# Comparing antibody variants against the heme-degrading monooxygenase HmoA

Target, HmoA from Bacteroidota (residues unprefixed): MKMITLWCMLLFGSSSLPEKYVVEIIRYKVPADQQKDFEAAYAEGGKSLKASPYCLHYEVIHGIEEPEKYIVRIHWTSKEDHEKLFRQSAAFRSFFKEVRPFFDNIEEMKHYDQTSISWTK

Starting Fv (heavy chain H:, light chain L:, each numbered sequentially): VH: QVQLQQSGPRLVRPSQTLSLTCAISGDSITNPRLSISWIRQSPSRGLEWLGRTYYLSEWKNDYAVSVKSRITVNPDTSRNQFTLQLNSVTPEDTALYYCARFTFRYSRFDIWGQGTLVTVSS VL: QSALTQPASVSGSPGQSITISCTGTSSDGGEYIGVSWYQQHPDKAPKVLLYEVNKRASGVSSRFSGSKSGNTASLTISGLQAEDQADYHCSSFEDIHTNVFGGGTKLTVL

This is the structural model for those sequences.
Amino acid sequence: MKMITLWCMLLFGSSSLPEKYVVEIIRYKVPADQQKDFEAAYAEGGKSLKASPYCLHYEVIHGIEEPEKYIVRIHWTSKEDHEKLFRQSAAFRSFFKEVRPFFDNIEEMKHYDQTSISWTK
Amino acid sequence: QVQLQQSGPRLVRPSQTLSLTCAISGDSITNPRLSISWIRQSPSRGLEWLGRTYYLSEWKNDYAVSVKSRITVNPDTSRNQFTLQLNSVTPEDTALYYCARFTFRYSRFDIWGQGTLVTVSS
Amino acid sequence: QSALTQPASVSGSPGQSITISCTGTSSDGGEYIGVSWYQQHPDKAPKVLLYEVNKRASGVSSRFSGSKSGNTASLTISGLQAEDQADYHCSSFEDIHTNVFGGGTKLTVL
Repeated sequence: MKMITLWCMLLFGSSSLPEKYVVEIIRYKVPADQQKDFEAAYAEGGKSLKASPYCLHYEVIHGIEEPEKYIVRIHWTSKEDHEKLFRQSAAFRSFFKEVRPFFDNIEEMKHYDQTSISWTK
Repeated sequence: QVQLQQSGPRLVRPSQTLSLTCAISGDSITNPRLSISWIRQSPSRGLEWLGRTYYLSEWKNDYAVSVKSRITVNPDTSRNQFTLQLNSVTPEDTALYYCARFTFRYSRFDIWGQGTLVTVSS
Repeated sequence: QSALTQPASVSGSPGQSITISCTGTSSDGGEYIGVSWYQQHPDKAPKVLLYEVNKRASGVSSRFSGSKSGNTASLTISGLQAEDQADYHCSSFEDIHTNVFGGGTKLTVL
């Protein structure tokens, strides 16, 4: 469990601590005739990710230049929370039920730390 | 066509380490679609799944709770094979040991090795 | 003890239909995911018959069918034949990352 910053409660309305997370990138190769089912599986599996206290964000993006490629990006509270706590949870079991048919389509699955370098318009 | 060829000693003394090899032909053990499980069979317990090993950006192992403290499966990419090690064996570990390909997509063990009968006795 | 319970034996006469059950506990979801069935003749490795509850492996006769209701999966063999005499095993995911086999069922063809 990540340590919660012990800032005085008077700070909750005036600042927020940067939320630390780990990014998981999952690269899939999905044949054209399976892509509708793949996206449906992640739409349903995404509900389980959303229900988990260890998942902070997910998105599924589809390759333009390589139409059979997908990236699933998931933000976890930590690598350990993902690999130990989430994977032992009811949310994981529900997620796995939906996405398991595509497990063999994974080409890469790795975790990345945040750096201080980011910008959002 | 994928084939699984097993090898290893057939007699092991109590307290020693059982070591069995599963060599794969027709596919690479680093192919994510290739997941190898070890399964043993005895008259008293039937089929017992022991664990699986597969490569997904790094080597992954899932082990049955019953043997988790004693089991290790090691890949050898240069020989395209897996080696099962089961430590501290007793006569209860006497069984016919199989390796088998498991596919997550279909949730099935579709290709099996020939089996290796291992006897644990003095 | 196996998390999947099968009857120890079942028998039937040629031409009959028989059903073999595979019942899991309702814990952890393994019993609901990826049920597969295997036929094993004496001195042979198991051979997959069905996967995903009811899908037949390549070359498997349509006499073999599967179903699931609640936490019980069933293998049905219709038009029983002498060569169907074998051991039958079910398997599924047991917990998050593990698999399990049922205890096995010996089918005797009378």

All structures and binding effects here are predicted by computation, not measured in a laboratory.

## 1. H:F104W

Q: H:F104 rests against the target's F96 and F103, and its backbone hydrogen-bonds to R100 and D104. Does H:F104W leave binding intact?

A: Yes, predicted binding is essentially untouched. Tryptophan keeps the backbone bonds and trades contact with F96 for D104, apparently an even exchange. The starting design remains the current lead.

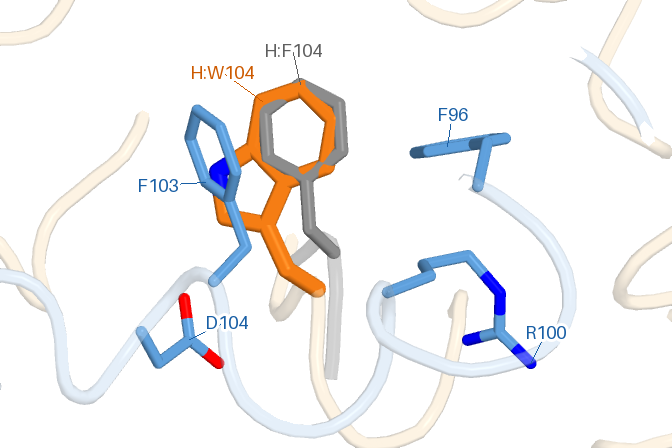
H:F104W with F96, R100, F103 and D104, showing the old side chain in gray, the new in orange and target residues in blue. Throughout, dashed lines are the polar contacts of just the one model drawn; a bond that most other predictions lack is treated as absent in the text.

## 2. H:S107R

Q: H:S107, in CDR-H3, hydrogen-bonds to R100. Could H:S107R boost affinity?

A: No, predicted binding falls sharply, and serine stays. The mutant cannot be placed reliably on the target. A long, positive side chain may crowd and repel R100.

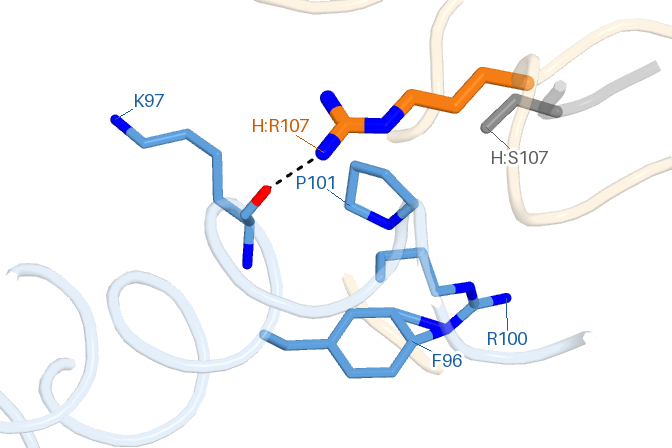
H:S107R with F96, K97, R100 and P101.

## 3. H:T103I

Q: H:T103, in CDR-H3, only grazes D104. Would the H:T103I mutant bind more weakly than the current lead, or more strongly?

A: Probably neither; the predictions are roughly equal, and threonine stays. Isoleucine also just grazes D104, so it seems to add little.

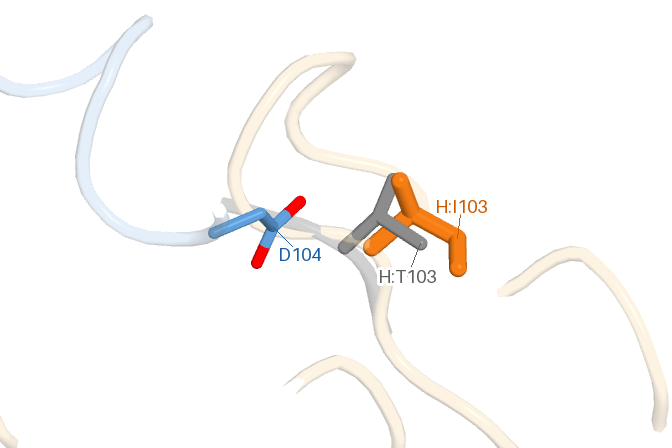
H:T103I with D104.

## 4. L:H97D

Q: L:H97, in CDR-L3, lies against R87. Should L:H97D go into affinity maturation?

A: Yes; it is predicted to boost binding and joins the current lead. Aspartate makes no lasting target contact, so contacts do not explain the gain, though its negative charge may suit the nearby R87.

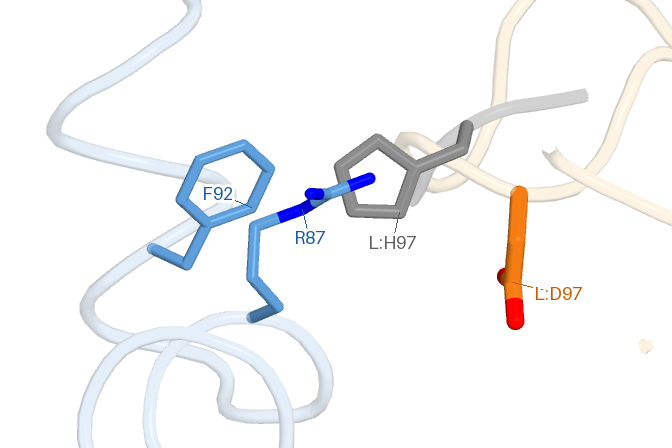
L:H97D with R87 and F92.

## 5. L:E94L

Q: L:E94, in CDR-L3, brushes R93. Does L:E94L make a better or a worse binder?

A: Neither; predicted binding stays comparable, and the substitution is left out. Leucine finds no stable partner, suggesting that this position is peripheral.

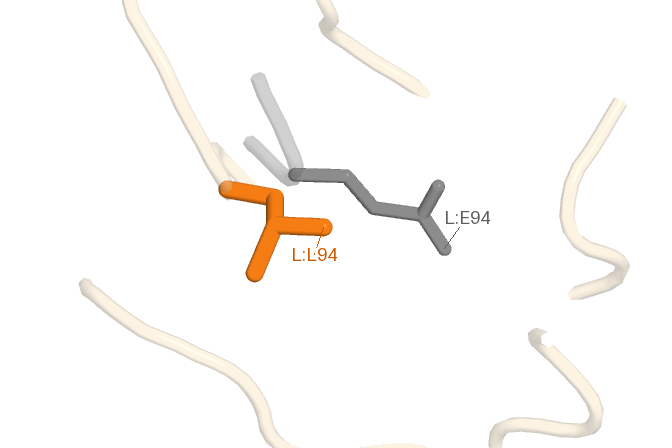
L:E94L, with no target residue close enough to draw.

## 6. H:K60R, H:S107D and L:F93M

Q: H:K60 forms a salt bridge with E83, H:S107 hydrogen-bonds to R100, and L:F93 leans on F96. Would you expect H:K60R, H:S107D and L:F93M together to loosen the binder's hold?

A: No, the modelled hold is unchanged, and none is kept. Arginine bonds to the M109 backbone, aspartate scarcely reaches R100, and methionine still meets F96. Gains and losses may cancel.

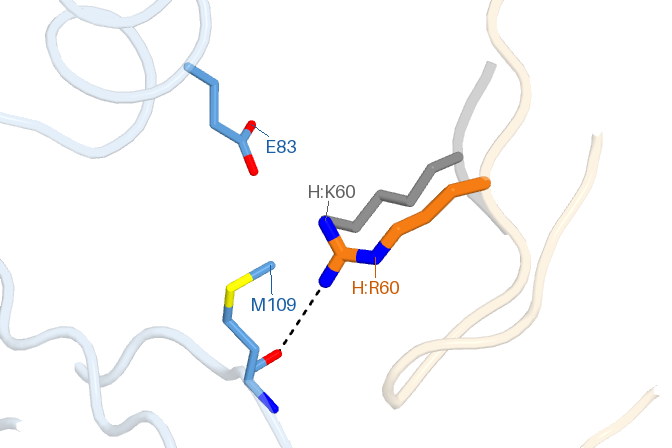
H:K60R with E83 and M109.

## 7. H:S57W and L:D95E

Q: H:S57, in CDR-H2, hydrogen-bonds to the M109 backbone and touches K110, while L:D95, in CDR-L3, forms a salt bridge with R93. Do H:S57W and L:D95E leave binding intact?

A: No, they impair predicted binding and are dropped. Tryptophan lies against M109 and target residue H111, H:L56 loses M109, and glutamate only skims R87. Losing the hydrogen bond or the salt bridge could be responsible.

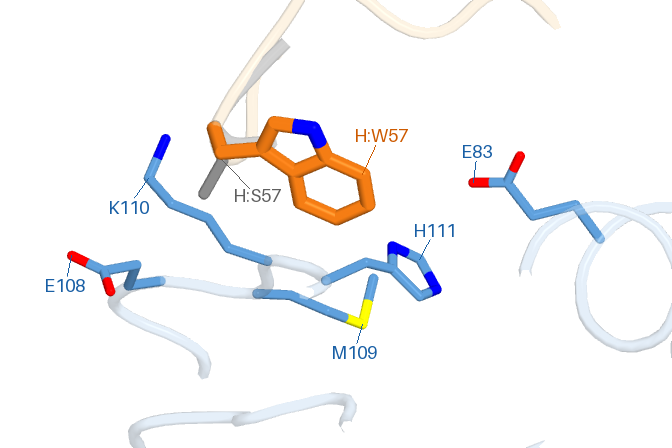
H:S57W with the target's E108, M109, K110 and H111.

## 8. H:Y54M, L:E94D and L:D95N

Q: H:Y54, in CDR-H2, contacts F103, while L:E94 brushes R93 and L:D95 pairs with its charge. Could H:Y54M, L:E94D and L:D95N boost affinity?

A: No, they are predicted to reduce it, so the current lead stands. Methionine still meets F103, but L:D94 has no lasting contact and L:N95 hardly reaches R93. Elsewhere, H:P32 meets I106, the H:F104 backbone bonds to D104, and H:K60 approaches the similarly charged R87. No single substitution can be blamed.

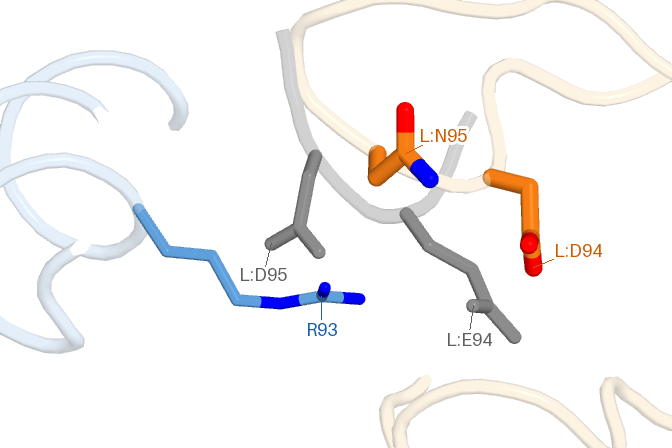
L:D95N and L:E94D with R93.

## 9. H:Y54F and L:I33L

Q: H:Y54 contacts F103, and L:I33, in CDR-L1, lightly touches R93, K97 and R100. Would the H:Y54F, L:I33L mutant bind more weakly or more strongly?

A: Probably neither; it is computed to be roughly equal and is set aside. Phenylalanine keeps the F103 contact, suggesting that the hydroxyl is dispensable. Leucine settles against F96 and K97, while H:K60 loses its bridge to E83.

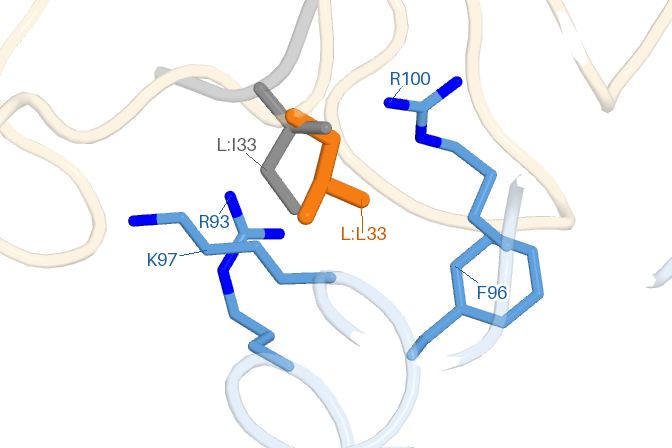
L:I33L with R93, F96, K97 and R100.

## 10. L:D95N

Q: L:D95 forms a salt bridge with R93. Should L:D95N alone go into affinity maturation?

A: Yes; it boosts predicted binding and enters the current lead. Asparagine gives up the bridge and rests on Q88, while H:K60 nears the positive R87, none of which readily explains the gain. The setback in mutant 8 probably arises from its other substitutions or from the combination.

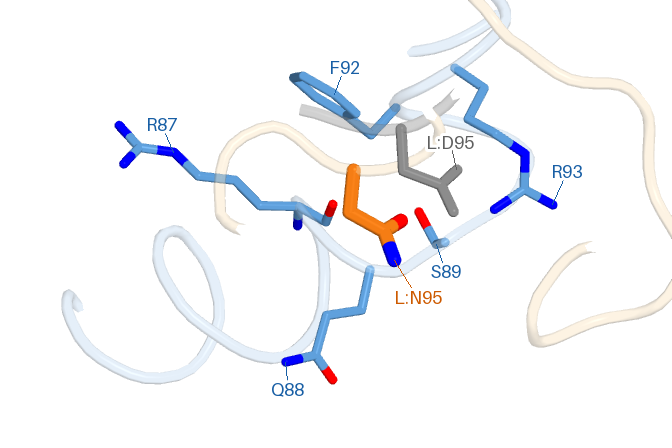
L:D95N with R87, Q88, F92 and R93.

## 11. H:S35R, H:S57E and H:F104W

Q: H:S35, in CDR-H1, has no regular target partner, H:S57 meets the M109 backbone and K110, and H:F104 rests on F96 and F103. Do H:S35R, H:S57E and H:F104W make a better or a worse binder?

A: A better binder, by prediction, and it becomes the current lead. The pose shifts. Arginine bonds to the F103 backbone and forms a salt bridge with D104. Glutamate keeps the M109 bond and bridges to K110, despite lying against the negative E108. Tryptophan spans F96, R100, F103 and D104.

Like-charge encounters at H:E58 and H:K60 disappear, as does the latter's bridge to E83. The new charge pairs plausibly help, since H:F104W alone is neutral in mutant 1, but the contributions cannot be separated.

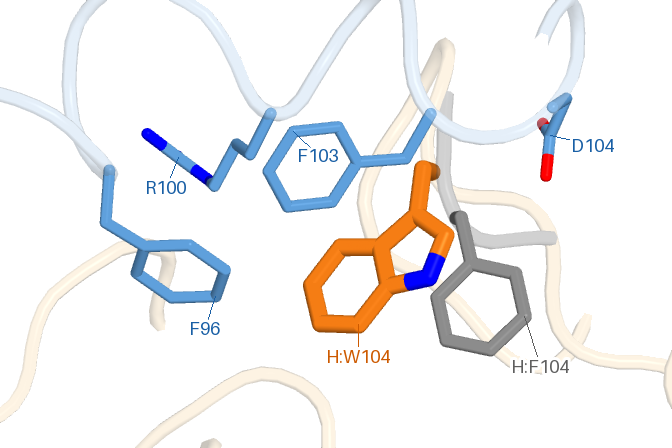
H:F104W with F96, R100, F103 and D104, the old binder laid onto the new pose.

## 12. H:R33F, L:D28E and L:F93L

Q: H:R33 touches D104, L:D28 bridges to R93, and L:F93 lies against F96 and R100. Would you expect H:R33F, L:D28E and L:F93L to loosen the hold?

A: Yes, the modelled hold loosens greatly, and all are discarded. Phenylalanine meets D104 and N105, glutamate merely brushes R93, and leucine keeps only F96. The unchanged H:R35 loses its bonds to F103 and D104, so part of the damage may be indirect.

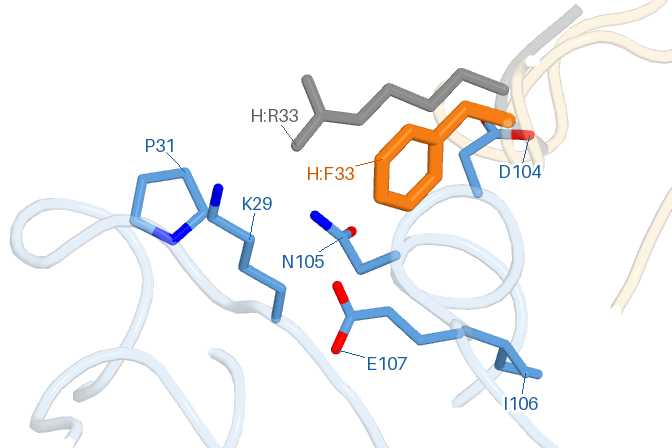
H:R33F with D104, N105 and I106.

## 13. L:D28P and L:F93Y

Q: L:D28, in CDR-L1, bridges to R93, and L:F93, in CDR-L3, contacts F96 and R100. Do L:D28P and L:F93Y leave binding intact?

A: Yes, predicted binding is essentially untouched, and the current lead stays. Tyrosine preserves the ring's contacts. Proline loses the bridge, but new backbone bonds from L:G29 to R93 and H:W104 to R100 may compensate.

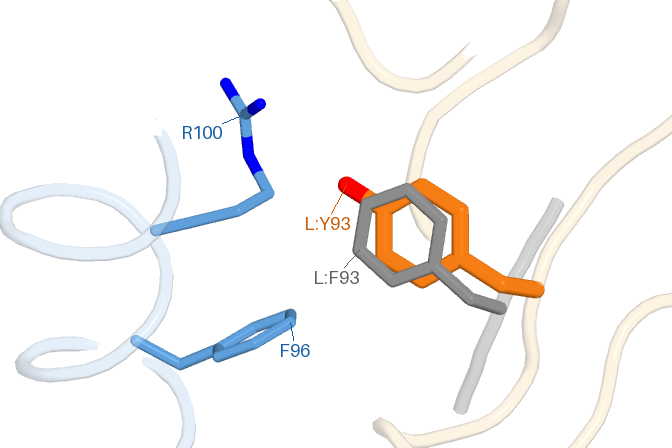
L:F93Y with F96 and R100.

## 14. H:R33T, H:W104M and L:E52Q

Q: H:R33 touches D104, H:W104 spans F96, R100, F103 and D104, and L:E52, in CDR-L2, bridges to R100. Could H:R33T, H:W104M and L:E52Q boost affinity?

A: No, they are expected to reduce it steeply and are rejected. Threonine still touches D104, but methionine no longer lies against R100, though its backbone bonds there, and neutral glutamine cannot keep the salt bridge. Poorer engagement of R100 is a plausible cause.

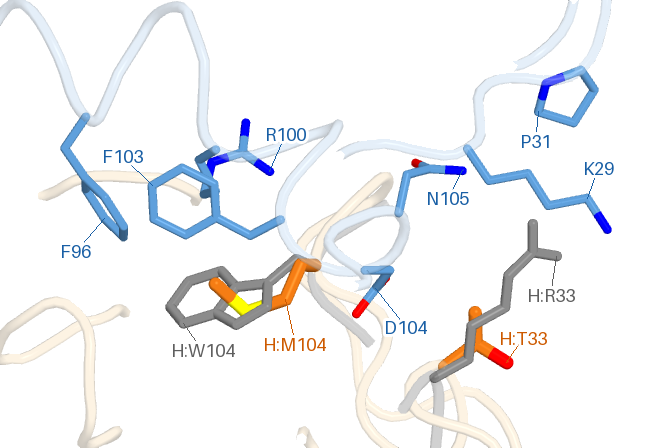
H:W104M and H:R33T with F96, R100, F103 and D104.

## 15. L:I96V

Q: L:I96, in CDR-L3, nestles against F96 and F103. Would the L:I96V mutant bind more weakly or more strongly?

A: Probably neither; the predictions are about equal, and isoleucine stays. Valine reaches both rings, so the extra carbon seems unnecessary. The L:E31 backbone also gains a bond to R93.

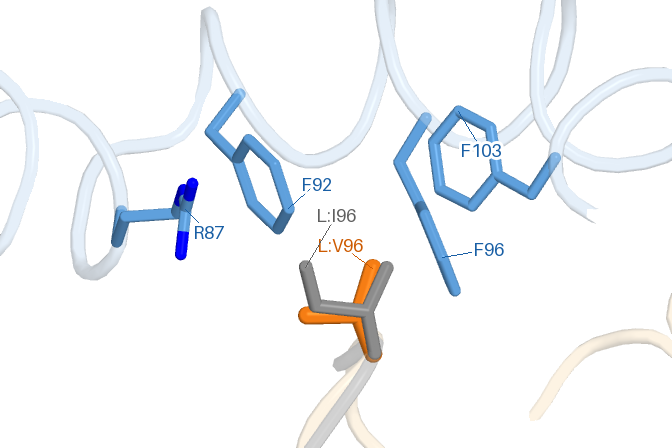
L:I96V with R87, F92, F96 and F103.

## 16. H:T103N, H:W104R and L:E52R

Q: H:T103 grazes D104, H:W104 covers F96, R100, F103 and D104, and L:E52 pairs with R100. Should H:T103N, H:W104R and L:E52R go into affinity maturation?

A: No; they severely undermine predicted binding and are left out. No reliable pose emerges, so the new contacts are unknown. Replacing an aromatic ring and an acid with arginines near R100 probably introduces repulsion.

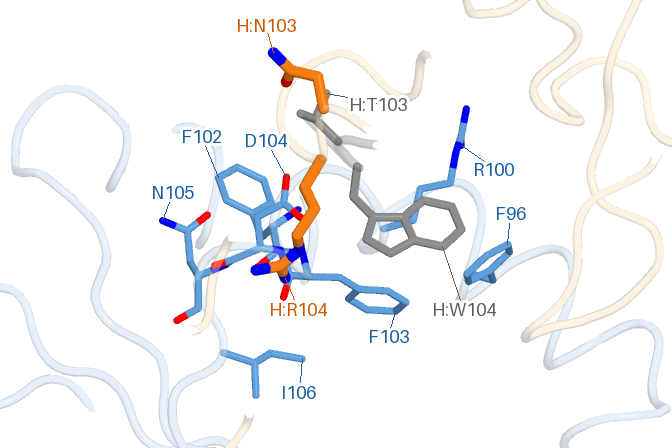
H:W104R and H:T103N with F96, R100, F103 and D104, the mutant laid onto the earlier pose.

## 17. L:Y32L and L:I96S

Q: L:Y32, in CDR-L1, has no lasting target contact, while L:I96 meets F96 and F103. Do L:Y32L and L:I96S make a better or a worse binder?

A: A better binder is predicted, and both are kept. Leucine has no stable partner, and serine only skims R87, F92 and F96. The benefit may come through their neighbours: L:E31 bridges to K97, L:I33 meets R93 and L:D97 meets F96, although L:F93 loses R100.

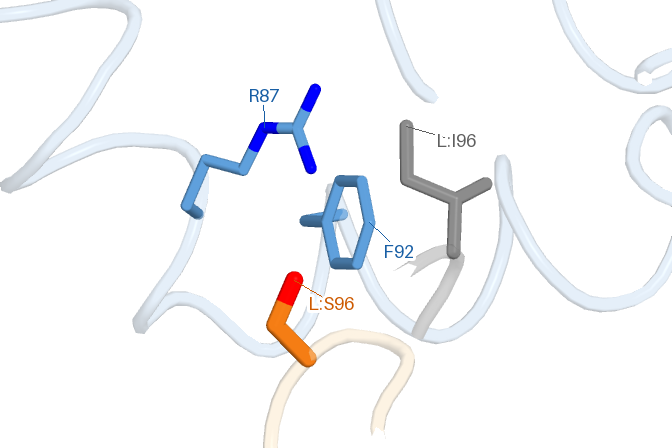
L:I96S with R87 and F92, the old binder laid onto the new pose.

## What the predictions favor

Mutant 17 is the best overall, with far better predicted binding than the start. It carries H:S35R, H:S57E, H:F104W, L:Y32L, L:D95N, L:I96S and L:H97D.

Final sequence: VH: QVQLQQSGPRLVRPSQTLSLTCAISGDSITNPRLRISWIRQSPSRGLEWLGRTYYLEEWKNDYAVSVKSRITVNPDTSRNQFTLQLNSVTPEDTALYYCARFTWRYSRFDIWGQGTLVTVSS VL: QSALTQPASVSGSPGQSITISCTGTSSDGGELIGVSWYQQHPDKAPKVLLYEVNKRASGVSSRFSGSKSGNTASLTISGLQAEDQADYHCSSFENSDTNVFGGGTKLTVL

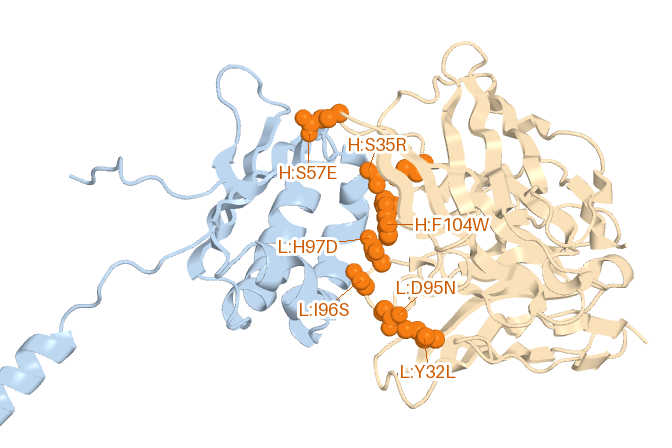
The final complex, with the target pale blue, the binder pale orange and side chains that differ from the start as orange spheres.

The predictions favor aromatic and nonpolar cover for HmoA's helical surface around F96 and F103, supplied by H:W104, L:F93 and L:I33. Around it they favor complementary charges: acidic L:E52, L:E31, L:D97 and H:E57 face R100, K97, R87 and K110, respectively, and basic H:R35 faces D104. Small, polar H:S107 bonds to R100, the H:R105 backbone bonds to D104, and H:L56 lies against I106 and E107.

They disfavor added positive charge near R100, most clearly H:S107R. Mutants that replace H:R33, or both H:W104 and L:E52, also fare very poorly, though these substitutions appear only in combinations. Salt bridges to R93, by contrast, seem expendable, so each charge pair is best judged together with what happens to its neighbours.